# Antibody substitutions at a helical face of a NifU domain protein

An arginine on one of the target's helices sits at the center of this site, held by two antibody carboxylates with a tryptophan alongside. The target is a eukaryotic NIF system FeS cluster assembly NifU C-terminal domain-containing protein, and the binder is an antibody Fv. All structures and changes in binding described here are computed, not measured.

Target sequence: MFALQDDSETVAMIKELLETRIRPTVQEDGGDIEYRGFDEETGVVKLKMQGSCSGCPSSSVTLKSGIQNMLMHYVPEVTGVEQELDDEIQQPVNFHC

Starting Fv: VH: QVQLQESGPGLVKPSETLSLTCTVSGFDISKWDHHWVRQAPGKGLEWLGVILTDESTTYNTPFTSRLTISVDTSKNQFSLKLSSVTAADTAVYYCAREALPYLDHWGQGTLVTVSS VL: EIVLTQSPDFQSVTPKEKVTITCRASQSVDSMLHWYQQKPDQSPKLLIKHASSLDSGIPSRFSGSGSGTDFTLTINSLEAEDAATYYCQQSSSLPSTFGQGTKLEIK

Backbone model:
Amino acid sequence: MFALQDDSETVAMIKELLETRIRPTVQEDGGDIEYRGFDEETGVVKLKMQGSCSGCPSSSVTLKSGIQNMLMHYVPEVTGVEQELDDEIQQPVNFHC
Amino acid sequence: QVQLQESGPGLVKPSETLSLTCTVSGFDISKWDHHWVRQAPGKGLEWLGVILTDESTTYNTPFTSRLTISVDTSKNQFSLKLSSVTAADTAVYYCAREALPYLDHWGQGTLVTVSS
Amino acid sequence: EIVLTQSPDFQSVTPKEKVTITCRASQSVDSMLHWYQQKPDQSPKLLIKHASSLDSGIPSRFSGSGSGTDFTLTINSLEAEDAATYYCQQSSSLPSTFGQGTKLEIK
């Protein structure tokens, strides 16, 4: 079979960690995340991160760092995480924290 | 409701093996990493070890020869065995669940006394 | 092994005052530094994750800051219920380690 529509072993591991471990933890904090891609040449995972109004800019940065740490620990091919910012128009966010 | 509960004998004789079980509920034990932490009376928290989702383990350096952590996913339990105990092993033992990668939920703790 | 050193070991404080506790790591832990509160005869409770993020349900008088090696937990207006021992924990590398603890008492 030569179709390339199935996830690679690495992408499958990333998606499993995101769905079974990371996403439930983020949802407990009132946010959500979505897998958006993996660059196999650079090792960078792209995520869409969505927060409740309780999210501060510093909270978004620290959450990204925690996710990156876990992915790099369990998936050696991962070198980093980037947040996808172009998905929809985000209004300028005033902090409510 | 995420819950963790330690159980096991509260008294263990010197040179014997301390054996504890942590029973979990409200989540799938096989999808999370699990830690043991202890606290001697009047002292601080001491990290003992972790068991990962693939059942691999890492133990704190002083315990590498005496400590075993294992999991039984069918019973929603993970366990600790500490061999060759002495009075220095008297402590409250906590089980905890790792999130990212802070410890978000802890058991209530169980005191184990090592005494003749 | 990464050693975490907390300061002070003990502090007696008046309600409504600002309290500052520090945690210093022997090498960089980036932002993988977490704070726990332990009241007498209770298990530890997560307060702050990743240096500065409050856990759900934690009062806003608690805050955390820092990255790398120097971290601070602040209680902006101390309440009587905040009498407890506070621990920092690093999760940057195994073995994970805790600070020695800071005990707060109310005058």
């Amino acid at each position: 079979m030569f179709a390339l529509q199935d996830d690679s072993e690495t992408v499958a591991m990333i998606k499993e960690l995101l769905e079974t471990r990371i996403r439930p933890t983020v949802q407990e904090d009132g946010g959500d995340i979505e897998y958006r891609g993996f660059d196999e040449e650079t090792g960078v995972v792209k995520l869409k991160m969505q927060g409740s109004c309780s999210g501060c800019p510093s909270s978004s940065v620290t959450l990204k760092s925690g996710i990156q740490n876990m992915l790099m620990h369990y998936v050696p091919e991962v070198t980093g995480v980037e947040q996808e910012l172009d998905d929809e128009i985000q209004q300028p966010v005033n902090f409510h924290c | 409701q995420v819950q963790l509960q330690e159980s096991g004998p509260g008294l263990v004789k010197p040179s014997e093996t301390l054996s504890l079980t942590c029973t979990v509920s409200g989540f799938d034990i096989s999808k999370w990493d699990h830690h043991w932490v202890r606290q001697a009376p009047g002292k601080g928290l001491e990290w003992l070890g972790v068991i990962l989702t693939d059942e691999s383990t890492t133990y704190n350096t002083p315990f590498t020869s005496r400590l075993t952590i294992s999991v039984d996913t069918s019973k929603n339990q993970f366990s600790l065995k500490l061999s060759s105990v002495t009075a220095a092993d008297t402590a409250v033992y906590y089980c905890a669940r790792e999130a990212l990668p802070y410890l978000d939920h802890w058991g209530q703790g169980t005191l184990v006394t090592v005494s003749s | 092994e990464i050693v975490l050193t907390q300061s002070p070991d003990f502090q007696s404080v008046t309600p409504k005052e600002k309290v500052t506790i520090t945690c210093r790591a022997s090498q960089s832990v980036d932002s993988m530094l977490h704070w726990y509160q332990q009241k007498p005869d209770q298990s530890p409770k997560l307060l702050i994750k990743h240096a500065s993020s409050l856990d759900s349900g934690i009062p806003s008088r608690f805050s955390g800051s820092g990255s790398g090696t120097d971290f601070t937990l602040t209680i902006n207006s101390l309440e009587a219920e905040d009498a407890a021992t506070y621990y920092c924990q690093q999760s940057s590398s195994l073995p994970s380690t805790f600070g020695q603890g800071t005990k707060l008492e109310i005058k």

Numbering is sequential along each chain. The arginine is target R21, which forms salt bridges with heavy-chain D33 and E98 and rests against heavy-chain W32. Nearby, heavy-chain L100 covers target T25, I67 and M70. At the site's acidic edge, heavy-chain R97 pairs with target E28, and light-chain K49 with target D29.

## Trial 1: heavy-chain L52E / light-chain S31K

The calculation strongly favors this pair over the start. In CDR-H2, the leucine only grazes target H73 and Y74, whereas glutamate hydrogen-bonds to H73. Light-chain S31 brushes target S65, and its replacement finds no steady partner. Heavy-chain H105 also gains a hydrogen bond to target E28. Giving the target histidine a polar partner is a plausible source of the gain, though neither substitution is tested alone. Both carry forward as the current lead.

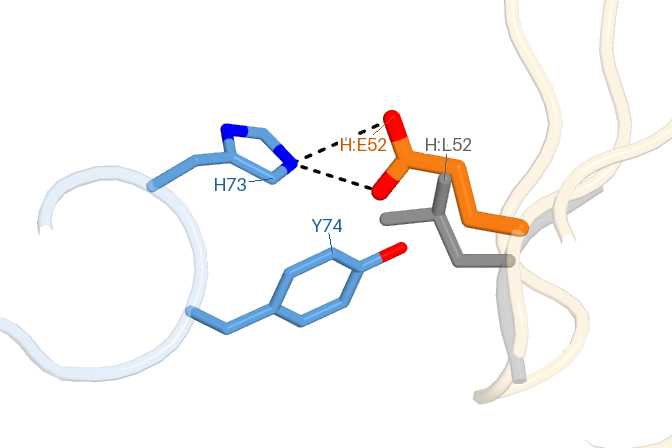
Heavy-chain L52E, with the old side chain in gray, the new one in orange, and target H73 and Y74 in blue. Only one of the repeated predictions is pictured each time, with dashes for its possible hydrogen bonds; a bond that most other predictions lack is treated as absent in the text.

## Trial 2: heavy-chain E52N/H105G

These substitutions are predicted to be strongly deleterious. They replace the side chains that hydrogen-bond to target H73 and E28, and the variant cannot be placed reliably on the target. Asparagine may be too short to reach H73, or glycine may loosen the base of CDR-H3.

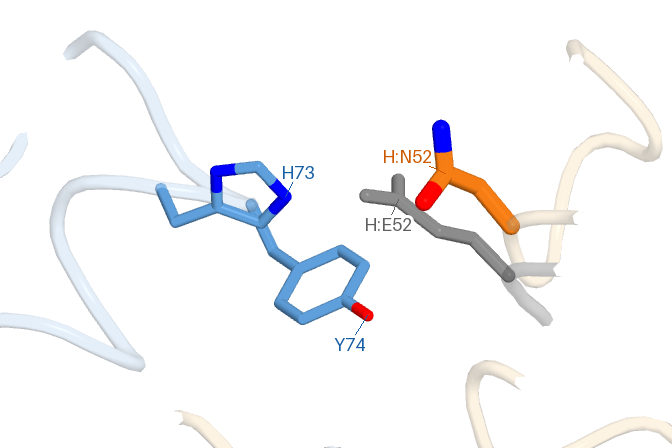
Heavy-chain E52N beside target H73 and Y74.

## Trial 3: heavy-chain K31G/L100F

This combination is expected to hurt badly. In the current lead, heavy-chain K31 forms a salt bridge with target E16 and leans on T20, while heavy-chain L100 fits against target T25, G66, I67 and M70. No dependable binding mode emerges for the variant. A rigid phenyl ring may crowd the leucine's space, although glycine could also unsettle CDR-H1.

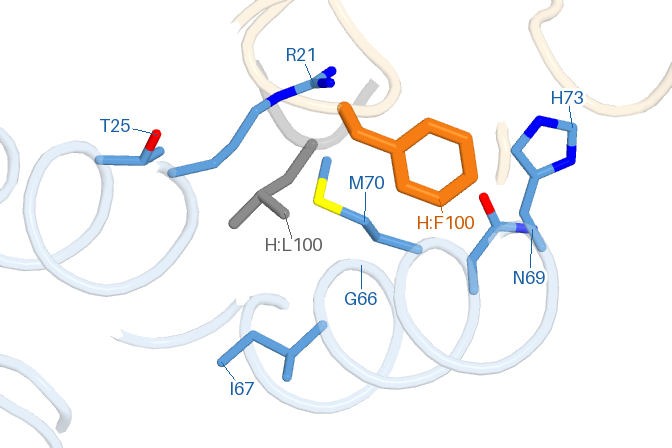
Heavy-chain L100F laid onto the earlier design's pose, near target T25, G66, I67 and M70.

## Trial 4: heavy-chain L100K / light-chain S56R

The calculation strongly disfavors this pair. Heavy-chain L100 occupies a largely nonpolar patch, whereas light-chain S56, in CDR-L2, only skims target E28 and D29. The new contacts are too uncertain to read. Burying a charged lysine beside target I67 and M70 is probably costly, but the arginine's share is unknown.

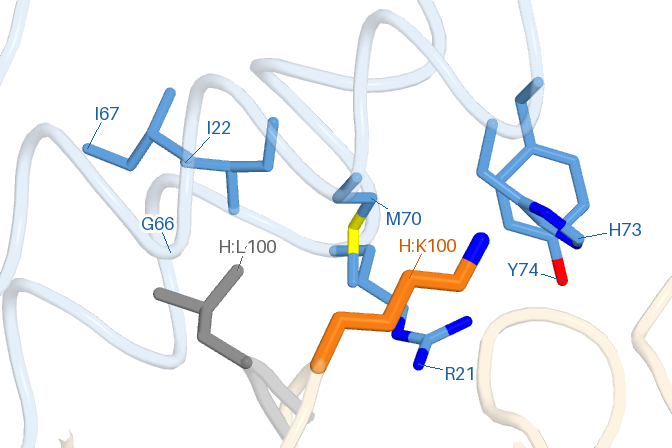
Heavy-chain L100K superimposed on the earlier design's pose, near target I22, I67, M70 and Y74.

## Trial 5: heavy-chain A99F/P101Y

Together, these aromatic substitutions are predicted to be highly deleterious. Heavy-chain A99 makes a backbone hydrogen bond to target R21, and heavy-chain P101 lightly touches target N69. With both enlarged, the Fv has no convincing placement. CDR-H3 runs close to the target here, so there may be no room for one or both rings.

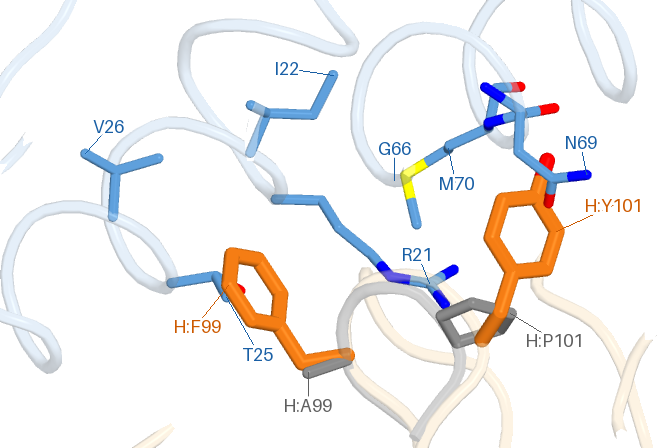
Heavy-chain A99F/P101Y laid onto the earlier design's pose, with target R21, T25, N69 and M70.

## Trial 6: light-chain M32Q

Glutamine at this CDR-L1 position is expected to hurt. Methionine lies against target S65 and N69; glutamine keeps the N69 contact and hydrogen-bonds to S65. An amide must shed water to enter an interface, and the new bond may not repay that cost. The current lead keeps methionine.

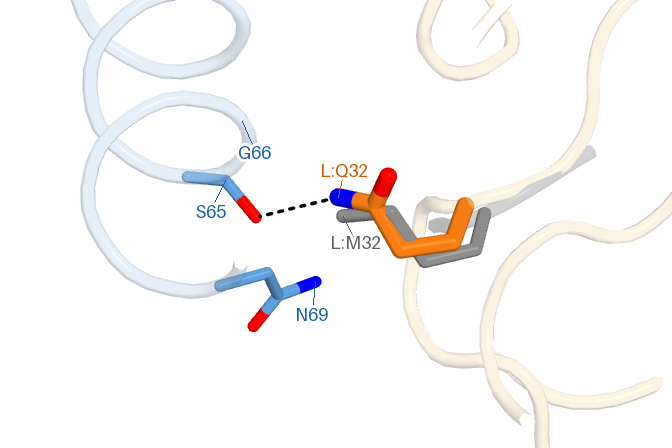
Light-chain M32Q with target S65, G66 and N69.

## Trial 7: heavy-chain Y102F / light-chain S56G

This pair is predicted to be neutral. Phenylalanine settles against target T25 and L63, which the CDR-H3 tyrosine scarcely reaches, and heavy-chain A99 also meets target T25. Light-chain position 56 stays peripheral, brushing target D29 but no longer E28. The added packing brings no clear advantage, and neither substitution is kept.

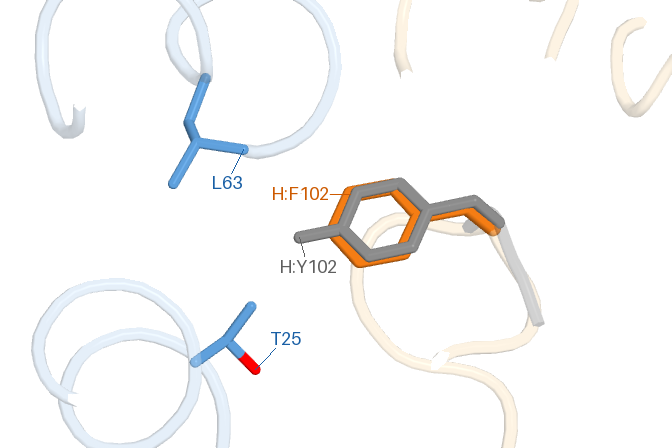
Heavy-chain Y102F beside target T25 and L63.

## Trial 8: heavy-chain L100I

The calculation is indifferent to isoleucine here. It retains the leucine's contacts and adds target I22. Elsewhere, heavy-chain A99 meets target T25 and light-chain M32 meets target G66, while heavy-chain W32 loses target P24. The patch seems to accept either aliphatic shape at this size. Leucine stays.

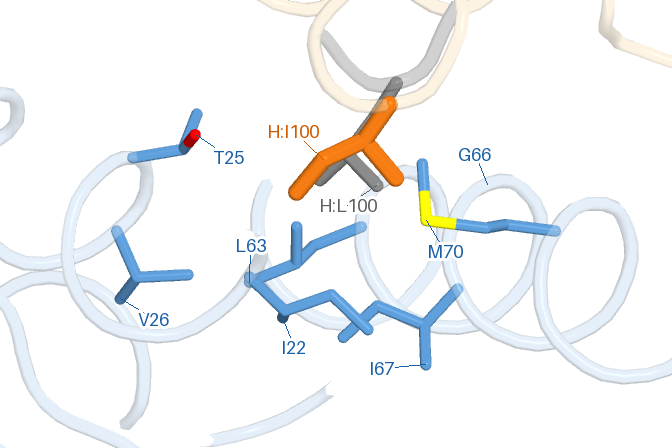
Heavy-chain L100I among target I22, T25, G66, I67 and M70.

## Trial 9: heavy-chain K31S

Serine is expected neither to help nor to hurt. It gives up the lysine's salt bridge to target E16 but still rests on target T20. That bridge apparently contributes little, perhaps because water competes for both charges. The current lead is unchanged.

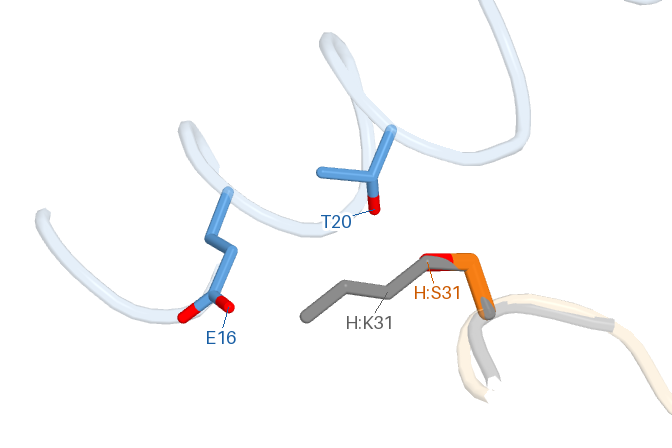
Heavy-chain K31S with target E16 and T20.

## Trial 10: heavy-chain K31D

Reversing the charge is also predicted to be neutral, and is not carried forward. Again the contact with target T20 survives and the bridge to E16 goes. Tolerance of an acid suggests that charge hardly matters at this position.

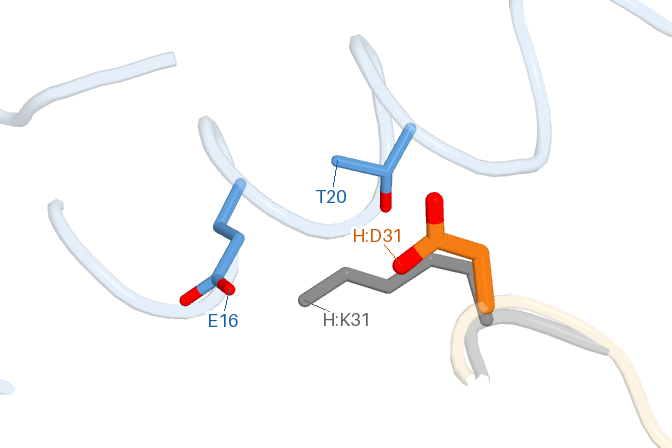
Heavy-chain K31D near target E16 and T20.

## Trial 11: heavy-chain K31A / light-chain D55T

The calculation has no clear preference between this pair and the current lead. Alanine keeps target T20 without bridging to E16. Threonine removes a negative charge near target D29, leaving a glancing contact. Light-chain S56 gains a backbone hydrogen bond to that aspartate, and heavy-chain A99 meets target T25. The contacts do not explain why easing the repulsion yields nothing. Neither substitution is retained.

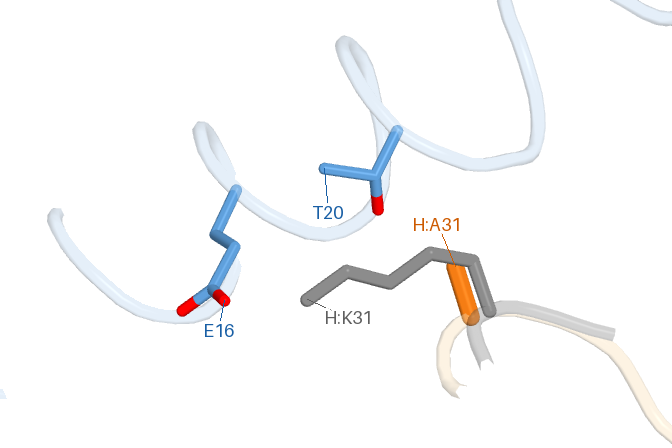
Heavy-chain K31A beside target E16 and T20.

## Trial 12: heavy-chain H34L/E52S

This pair is disfavored by the calculation. Serine loses the glutamate's hydrogen bond to target H73 and only grazes Y74, although heavy-chain A99 gains contact with target T25. Neither residue at heavy-chain position 34 steadily touches the target. The lost bond is a likely cause, but an indirect effect of H34L on the loops remains possible.

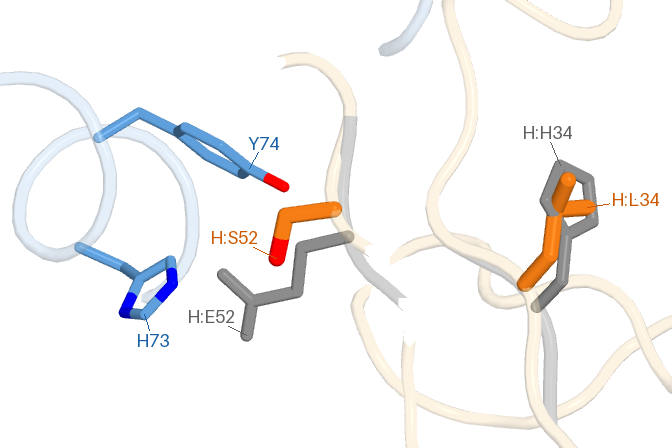
Heavy-chain H34L/E52S with target H73 and Y74.

## Trial 13: heavy-chain L100Q / light-chain K49V

These substitutions are expected to hurt severely. One offers a polar amide to the patch around target I67 and M70. The other removes a framework lysine that pairs with target D29 and lies against L63. Either could account for the result, and the modelled complex is too uncertain to separate them.

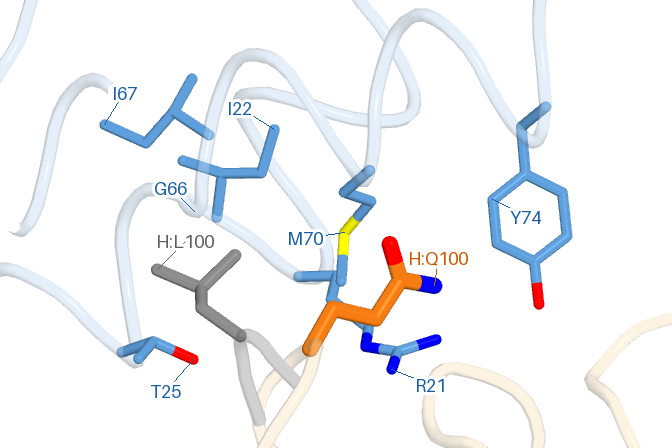
Heavy-chain L100Q overlaid on the earlier design's pose, near target T25, G66, I67 and M70.

## Trial 14: heavy-chain A99Y

On its own, tyrosine here is predicted to be strongly deleterious. Alanine sits close enough for a backbone hydrogen bond to target R21, whereas the variant finds no reliable orientation. A large ring probably prevents that close approach, which also fits the outcome of A99F/P101Y.

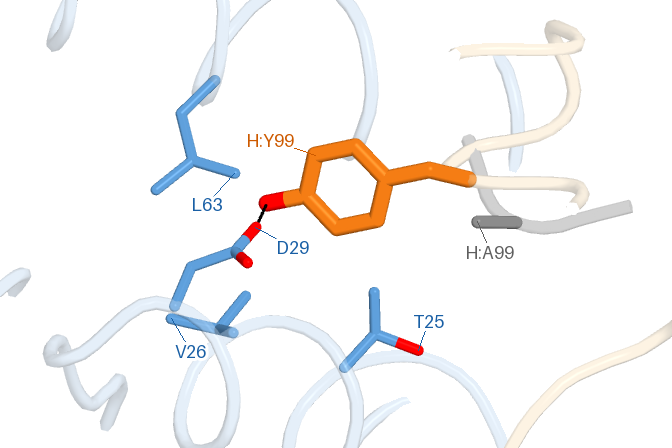
Heavy-chain A99Y with target T25, V26, D29 and L63.

## Trial 15: heavy-chain P101G

The calculation favors glycine, and it joins the current lead. Proline only brushes target N69, and glycine makes no steady contact. Light-chain M32 gains target G66, while heavy-chain L100 loses target I67 and heavy-chain H105 loses its hydrogen bond to target E28. These contacts do not explain the gain; releasing proline's backbone constraint may let CDR-H3 sit with less strain.

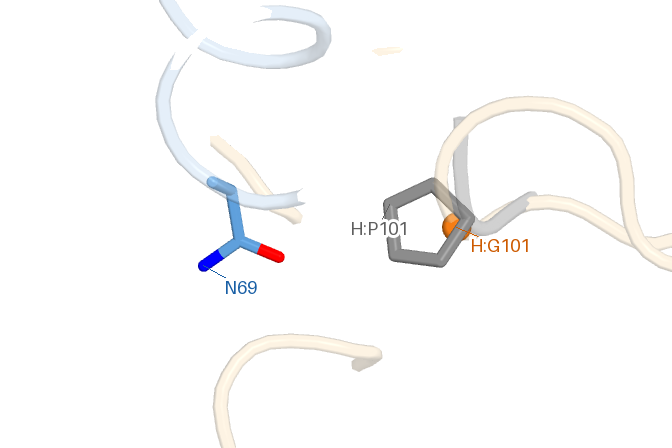
Heavy-chain P101G near target N69.

## Trial 16: heavy-chain E52L/E98Y

Against the updated lead, this pair is strongly disfavored by the calculation. It removes both the glutamate that hydrogen-bonds to target H73 and one that forms a salt bridge with target R21, leaving no trustworthy model of the complex. The starting Fv docks with heavy-chain L52, which casts suspicion on E98Y, but the two effects are not isolated.

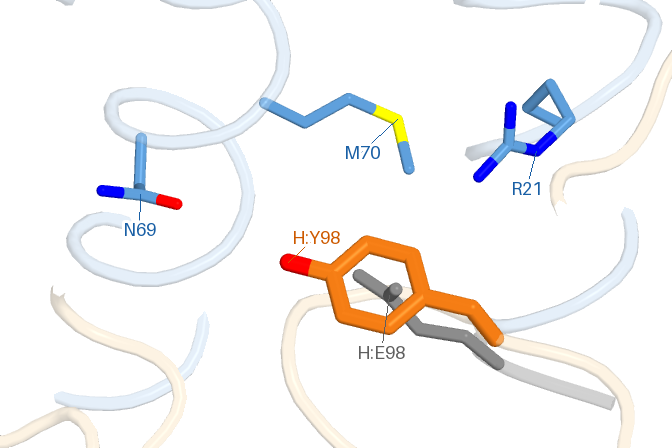
Heavy-chain E98Y with target R21, N69 and M70.

## Heavy-chain L52E/P101G with light-chain S31K

This combination is the best of the series. The calculation strongly favors it over the start, and its interface is predicted with moderate confidence.

Final Fv: VH: QVQLQESGPGLVKPSETLSLTCTVSGFDISKWDHHWVRQAPGKGLEWLGVIETDESTTYNTPFTSRLTISVDTSKNQFSLKLSSVTAADTAVYYCAREALGYLDHWGQGTLVTVSS VL: EIVLTQSPDFQSVTPKEKVTITCRASQSVDKMLHWYQQKPDQSPKLLIKHASSLDSGIPSRFSGSGSGTDFTLTINSLEAEDAATYYCQQSSSLPSTFGQGTKLEIK

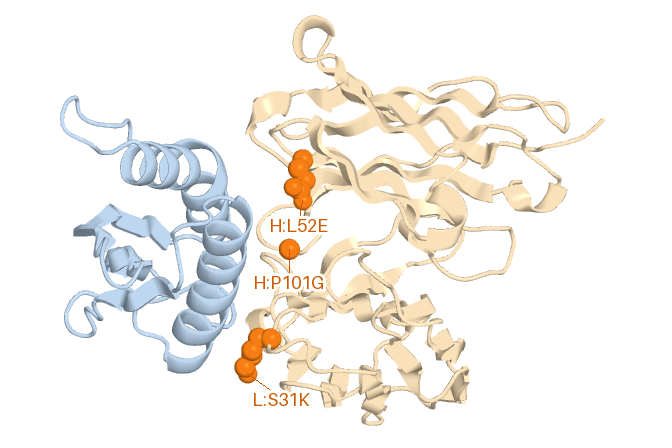
The whole final complex, with the target in pale blue, the binder in pale orange, and side chains that differ from the start as orange spheres.

## What this target wants from a binder

The predictions favor an interface built around target R21, with acids at heavy-chain 33 and 98 and a tryptophan at 32. Heavy-chain R97 and light-chain K49 complement target E28 and D29. None of these is varied alone, so their roles rest mainly on modelled contacts.

In the heavy chain, the favored pattern is a small residue at 99, leucine or isoleucine at 100 against target T25 and M70, and glycine rather than proline at 101. The leading variants also have a heavy-chain glutamate at 52 reaching target H73. At light-chain 32, methionine is preferred to glutamine, while heavy-chain 31 accepts serine or either charge.

The clearest thing to avoid, by these predictions, is an aromatic ring at heavy-chain 99. Aromatic, charged or polar residues at heavy-chain 100, and replacements for heavy-chain E52 or E98, also appear only in disfavored variants, though always alongside a second substitution.